# Fitting a minibinder to a Fundicoccus ignavus acetyltransferase

An isoleucine on a strand of the target, an acetyltransferase from Fundicoccus ignavus, lies beneath both helices of a 66-residue minibinder. Loops and charged side chains surround it. All structures and outcomes here are computed predictions, with no experimental check.

Target sequence: MDLFKKMKSGEMYNSAEPELLEIQAKANQRVFDYNHTPLYEKEKKQALLKDIFASVGENVHIETPFNANWGINTSLGKNFYANFNMSLVDDTDIIIGDYVKFGPNCVLTTASHPIDPELRKQAYQFNRPIVIADNVWLGSNVVVFGGVSIGENSVIGAGSIVTRDVPANVVAYGNPCQVIRSVNEREFED

Starting binder: MSSSDSSDRNRRQRRQLLMALRLLAKRFEESGGGVNIERYQSMLESILLMLERADDDDDDDDDDYF

That isoleucine is the target's I95. Each candidate is made from the template, the best design so far, and compared with it.

## L to V at position 24, R to Y at position 53

True or false: these mutations would cost the binder some binding. True, the predicted loss is large.

In the template, L24 on the first helix rests on the target's I95, while R53 on the second lies against E11 and hydrogen-bonds to the S9 backbone. The candidate cannot be placed reliably, so neither mutation can be singled out. Both are dropped.

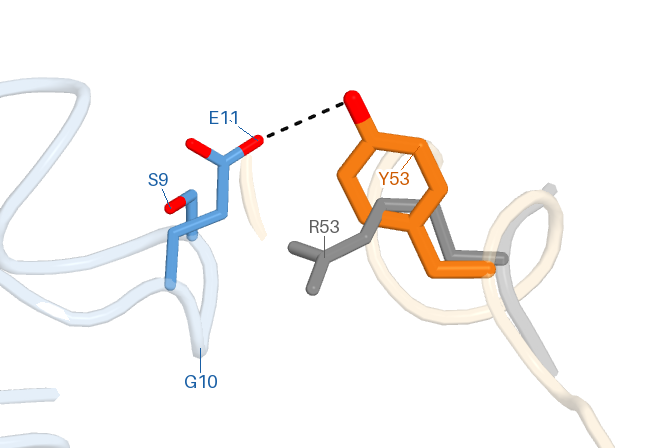
R to Y at position 53 near the target's S9, G10 and E11, with the old side chain gray, the new one orange and target residues blue. Dashes in these pictures mark polar contacts in a single prediction; some don't hold up in repeat predictions, and the text doesn't count them.

## M to A at position 43, I to V at position 47

Would this pair strengthen the binder's grip? No, the predicted grip weakens.

On the second helix, M43 covers the target's S75, D93 and I95, and I47 also meets I95. Their smaller replacements only graze the surface, probably leaving this patch underfilled. The template stays.

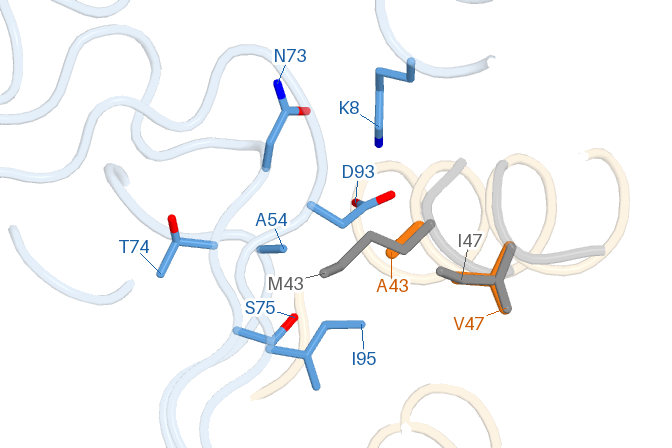
M to A at position 43 and I to V at position 47, with target residues including S75, D93 and I95.

## D to Y at position 62

If this variant were made, would it lose grip? No, its modelled grip stays about the same.

D62, in the binder's acidic tail, has no lasting partner. Tyrosine reaches the target's M12 and F126, but a contact from a presumably mobile tail may be worth little. It is not kept.

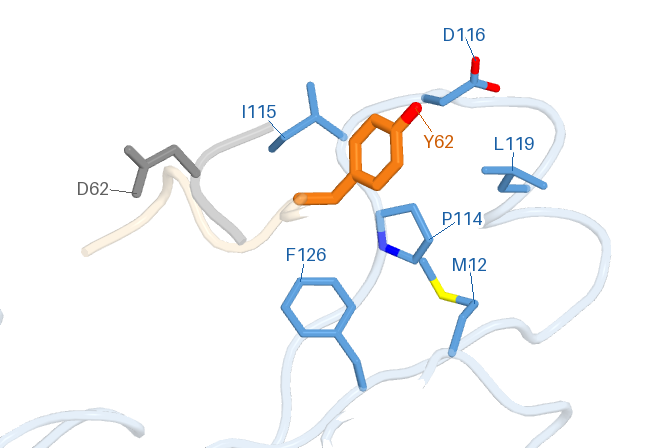
D to Y at position 62 near the target's M12 and F126, with the old binder laid onto the new pose.

## L to F at position 24, D to N at position 64

Does this pair weaken or strengthen binding? It sharply weakens predicted binding.

The binder's L24 sits on the target's I95, whereas D64 in the tail holds nothing steadily. No dependable pose emerges. Suspicion falls on position 24, though the pair cannot prove it, and the template stands.

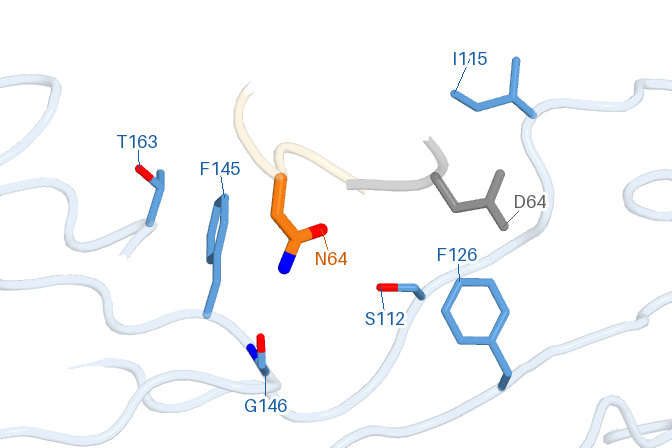
D to N at position 64 near the target's I115, F126 and F145, with the variant laid onto the earlier design's pose.

## L to F at position 24

Would this mutation alone help or hurt the interaction? It is predicted to hurt badly.

Replacing the leucine against the target's I95 is enough to leave the binder without a reliable pose. Phenylalanine is also hydrophobic, so the spot seems to demand a particular shape. L24 stays.

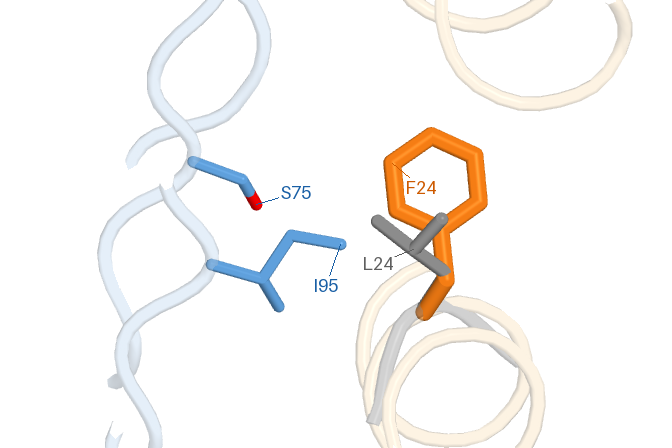
L to F at position 24, beside the target's S75 and I95.

## L to F at position 23

Is binding enhanced by this variant? No, computed binding is diminished.

L23 on the first helix lies over the target's I95 and G97. The ring keeps I95 but trades G97 for V131 and A133. The binder's R27 also leaves the target's S55, and its R53 loses the bond to S9, suggesting that the bulk disturbs the wider fit. Leucine remains.

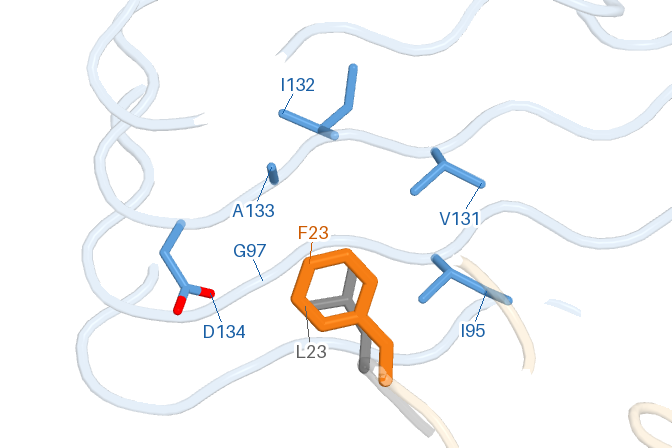
L to F at position 23, with the target's I95, G97, V131 and A133.

## R to L at position 39

True or false: this mutation would cost some binding. True, predicted binding falls.

R39 on the second helix hydrogen-bonds to the target's backbone at D51 and F53, and leans on A54 and I72. Leucine keeps the packing but cannot make those bonds, and the binder's M43 slips off I95. Escaping the like charge of the target's R30 apparently does not compensate, so arginine stays.

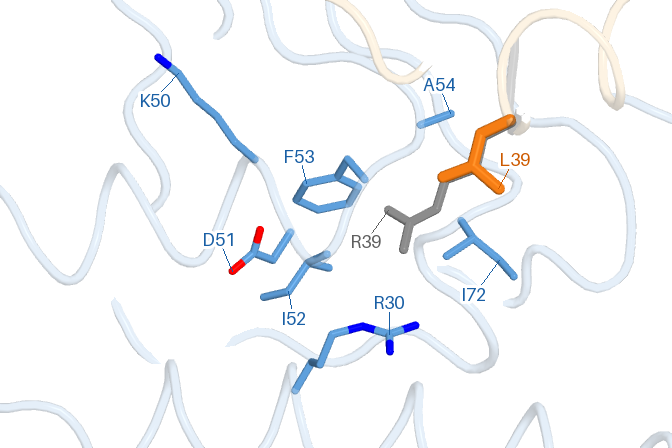
R to L at position 39, among the target's R30, D51, F53, A54 and I72.

## K to N at position 26

Would this mutation strengthen the grip? No, predicted binding stays roughly where it was.

K26 on the first helix forms salt bridges with the target's D98 and D134, which the short, neutral asparagine gives up. The binder's R27 meanwhile leaves S55 and bonds to the target's I96 backbone. That may offset the loss, or the bridges may contribute little. The template is unchanged.

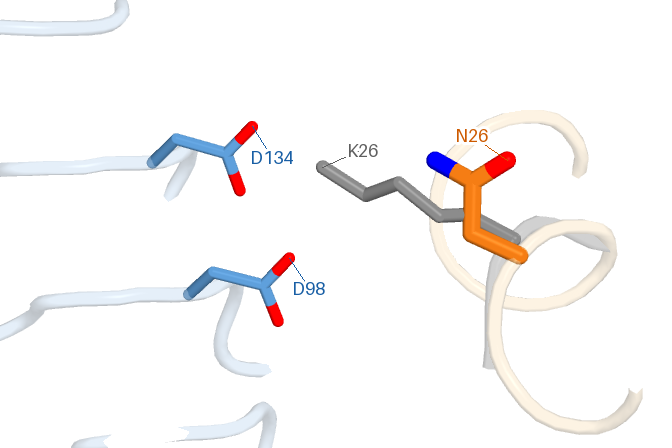
K to N at position 26, facing the target's D98 and D134.

## M to Y at position 19, L to E at position 24

If this variant were made, would it lose grip? Yes, its predicted grip loosens greatly.

On the first helix, M19 touches the target's V131 and L24 touches I95. The candidate has no trustworthy pose. A charge against I95 is a plausible cause, but the larger tyrosine could contribute. Neither is adopted.

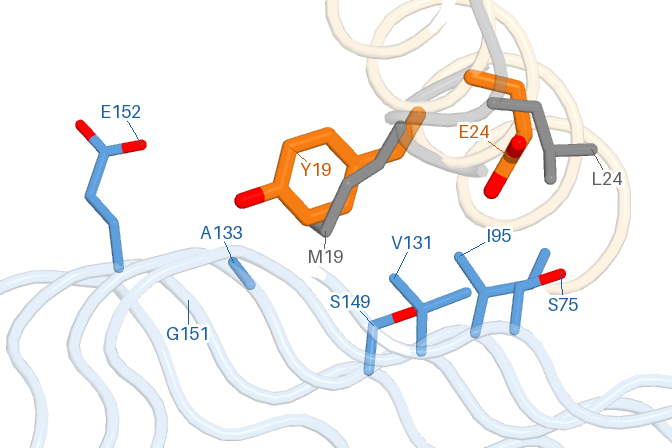
M to Y at position 19 and L to E at position 24, with target residues including I95 and V131.

## R to Q at position 27

Does this mutation weaken or strengthen binding? It strengthens predicted binding.

R27 on the first helix lies across the target's S55 and G77. Glutamine instead hydrogen-bonds to S75 and the I96 backbone. Its shorter side chain, able to both donate and accept hydrogen bonds, seems to suit these polar groups beside I95. Although the binder's V35 loses touch with S55, this candidate becomes the template.

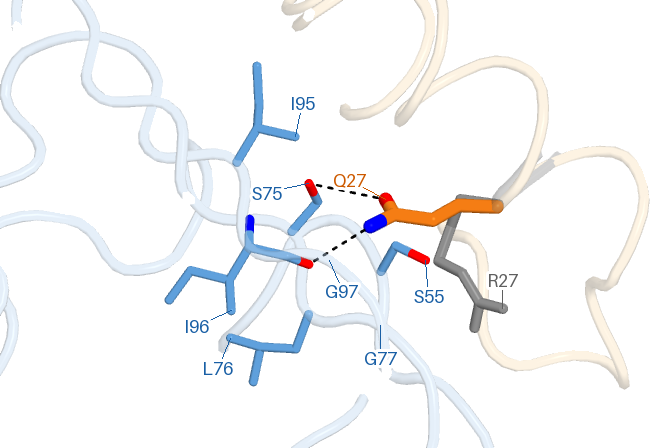
R to Q at position 27, with the target's S55, S75, G77 and I96.

## F to I at position 66

Would this mutation help or hurt? Neither, really, in the prediction.

The binder's last residue, F66, rests on the target's F126, while isoleucine finds no regular partner. The tail again appears to matter little, and the template keeps F66.

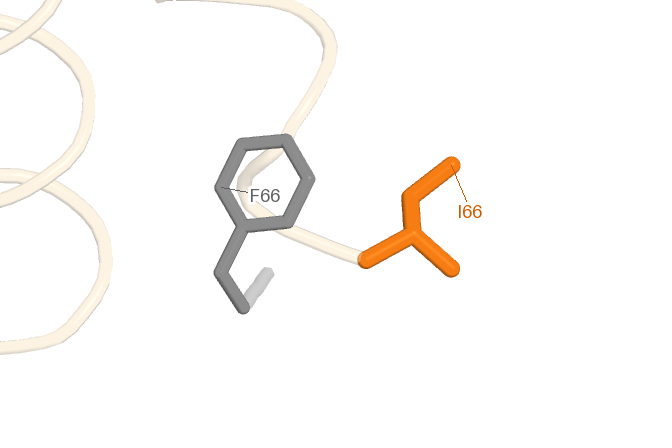
F to I at position 66, with the old binder laid onto the new pose and no target residue close enough to draw.

## M to S at position 19, R to L at position 39

Is binding enhanced by this pair? No, predicted binding is greatly diminished.

Serine gives up the binder's M19 contacts with the target's V131 and S149, and leucine at 39 retains only A54. The pose shifts, and the binder's Q16 loses P129 and V131 while gaining a bond to the S149 backbone. Loosening both helices at once may explain the size of the drop. The pair is discarded.

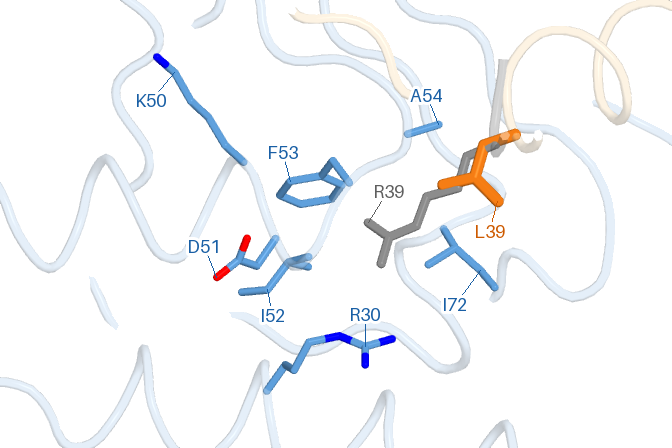
R to L at position 39, with the target's D51, F53, A54 and I72.

## R to Q at position 53

True or false: this mutation would cost some binding. False; predicted binding is retained.

The binder's R53 bonds to the target's S9 backbone and forms a salt bridge with E11. Glutamine merely brushes them, so these contacts at the interface's edge seem dispensable. With nothing gained, R53 remains.

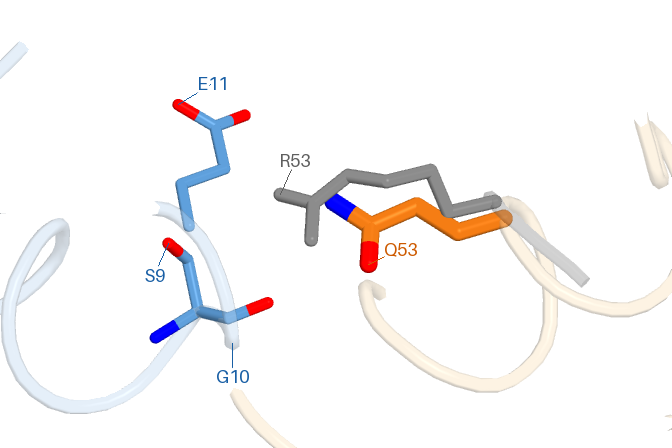
R to Q at position 53, next to the target's S9, G10 and E11.

## S to I at position 42, L to N at position 49

Would this pair strengthen the grip? No, modelled binding hardly moves.

On the second helix, isoleucine swaps S42's hydrogen bond to the target's K8 for packing on F4 and K8. Asparagine abandons L49's contacts with the target's M1 and S9, while the binder's S46 gains a bond to the K8 backbone. Gains and losses may cancel, and the template holds.

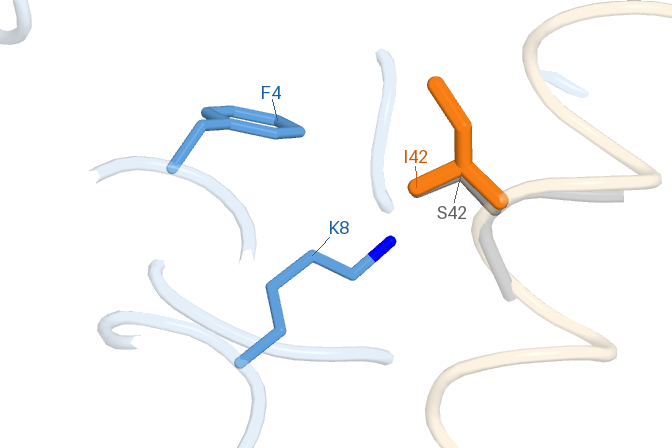
S to I at position 42, beside the target's F4 and K8.

## K to R at position 26, Y to M at position 40

If this variant were made, would it lose grip? No, its predicted grip tightens.

Arginine preserves the salt bridges to the target's D98 and D134. On the second helix, Y40 only skims the target's A54, whereas flexible methionine settles against A54 and S55. The binder's L23 also gains contact with G97, though its Q16 and L49 lose some packing. The closer fit at 40 is a tempting explanation, but neither mutation is tested alone. Both enter the template.

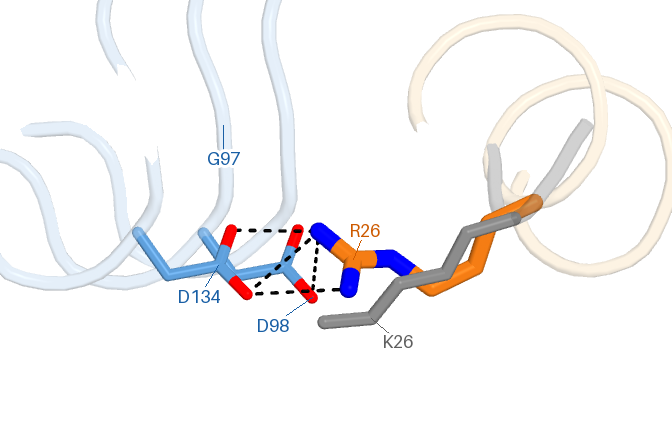
K to R at position 26, with the target's G97, D98 and D134.

## R to S at position 39

Does this mutation weaken or strengthen binding? It weakens computed binding.

Like leucine, serine still touches the target's A54 and I72 but loses the bonds to the D51 and F53 backbone. Polarity alone seems insufficient without arginine's reach. R39 is retained.

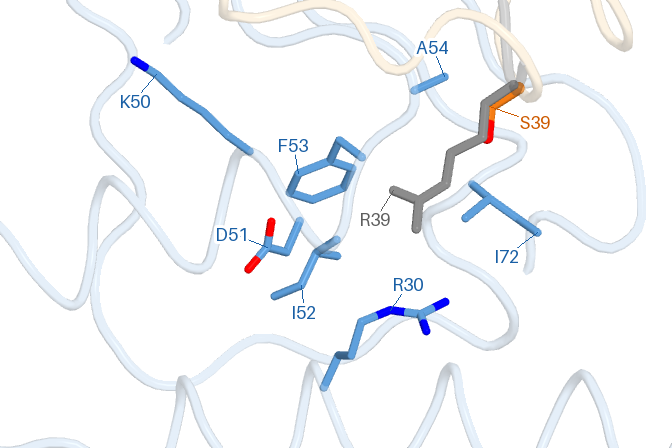
R to S at position 39, among the target's D51, F53, A54 and I72.

## L to I at position 23, M to Q at position 50

Would this pair help or hurt? Neither; the predicted interaction is steady.

Isoleucine keeps the target's I95 but lets go of G97. On the second helix, glutamine keeps M50's contact with the target's S9, loses P129 and bonds to the K8 backbone, as the binder's S46 now does too. New hydrogen bonds may balance lost packing. The pair is not carried forward.

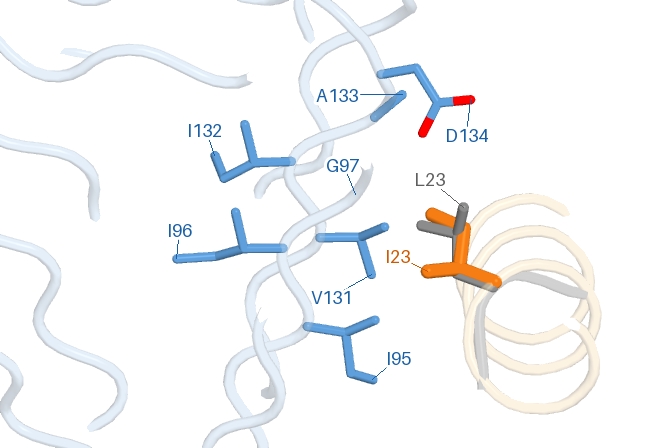
L to I at position 23, with the target's I95, G97 and V131.

## N to Q at position 36, M to L at position 40

Is binding enhanced by this pair? No, it is predicted to decline.

N36, in the loop between the binder's helices, pairs backbone to backbone with the target's A54. That bond disappears, as does the one from the binder's G34 to the target's V56, and both new side chains rest on S55 without A54. The loop probably sits less well, though either mutation could be responsible. The template stays.

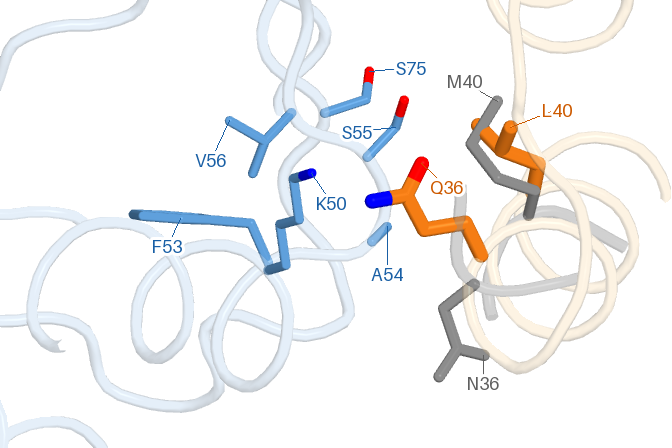
N to Q at position 36 and M to L at position 40, with the target's A54, S55 and V56.

## What this target wants

The best design carries R to Q at position 27, K to R at position 26 and Y to M at position 40. Its interface is modelled with confidence, and its predicted binding is far better than the starting binder's.

Final binder: MSSSDSSDRNRRQRRQLLMALRLLARQFEESGGGVNIERMQSMLESILLMLERADDDDDDDDDDYF

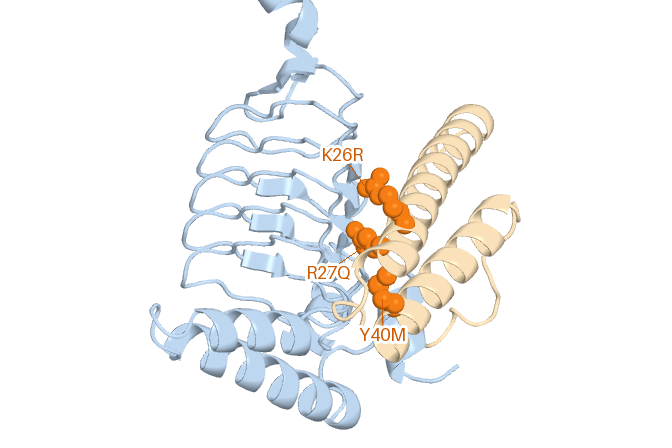
The final complex, with the target pale blue, the binder pale orange and side chains that differ from the start as orange spheres.

The predictions favor a close-fitting, nonaromatic cover over the target's I95: leucine at binder position 24, leucine or perhaps isoleucine at 23, and full-sized hydrophobic side chains at 43 and 47, which are tested only together.

Around it, they favor hydrogen bonds to the target's backbone, from glutamine at 27, arginine at 39 and the loop holding N36. The binder's Q16 makes such bonds too, but is never varied. Methionines at 19 and 40 and arginine at 26 belong to the favored design, with less certain individual roles.

The predictions argue against phenylalanine at 23 or 24, shrinking 43 and 47 together, and short side chains at 39. Every candidate that replaces L24 fares very poorly. The tail and the salt bridges at 26 and 53 appear to offer more freedom.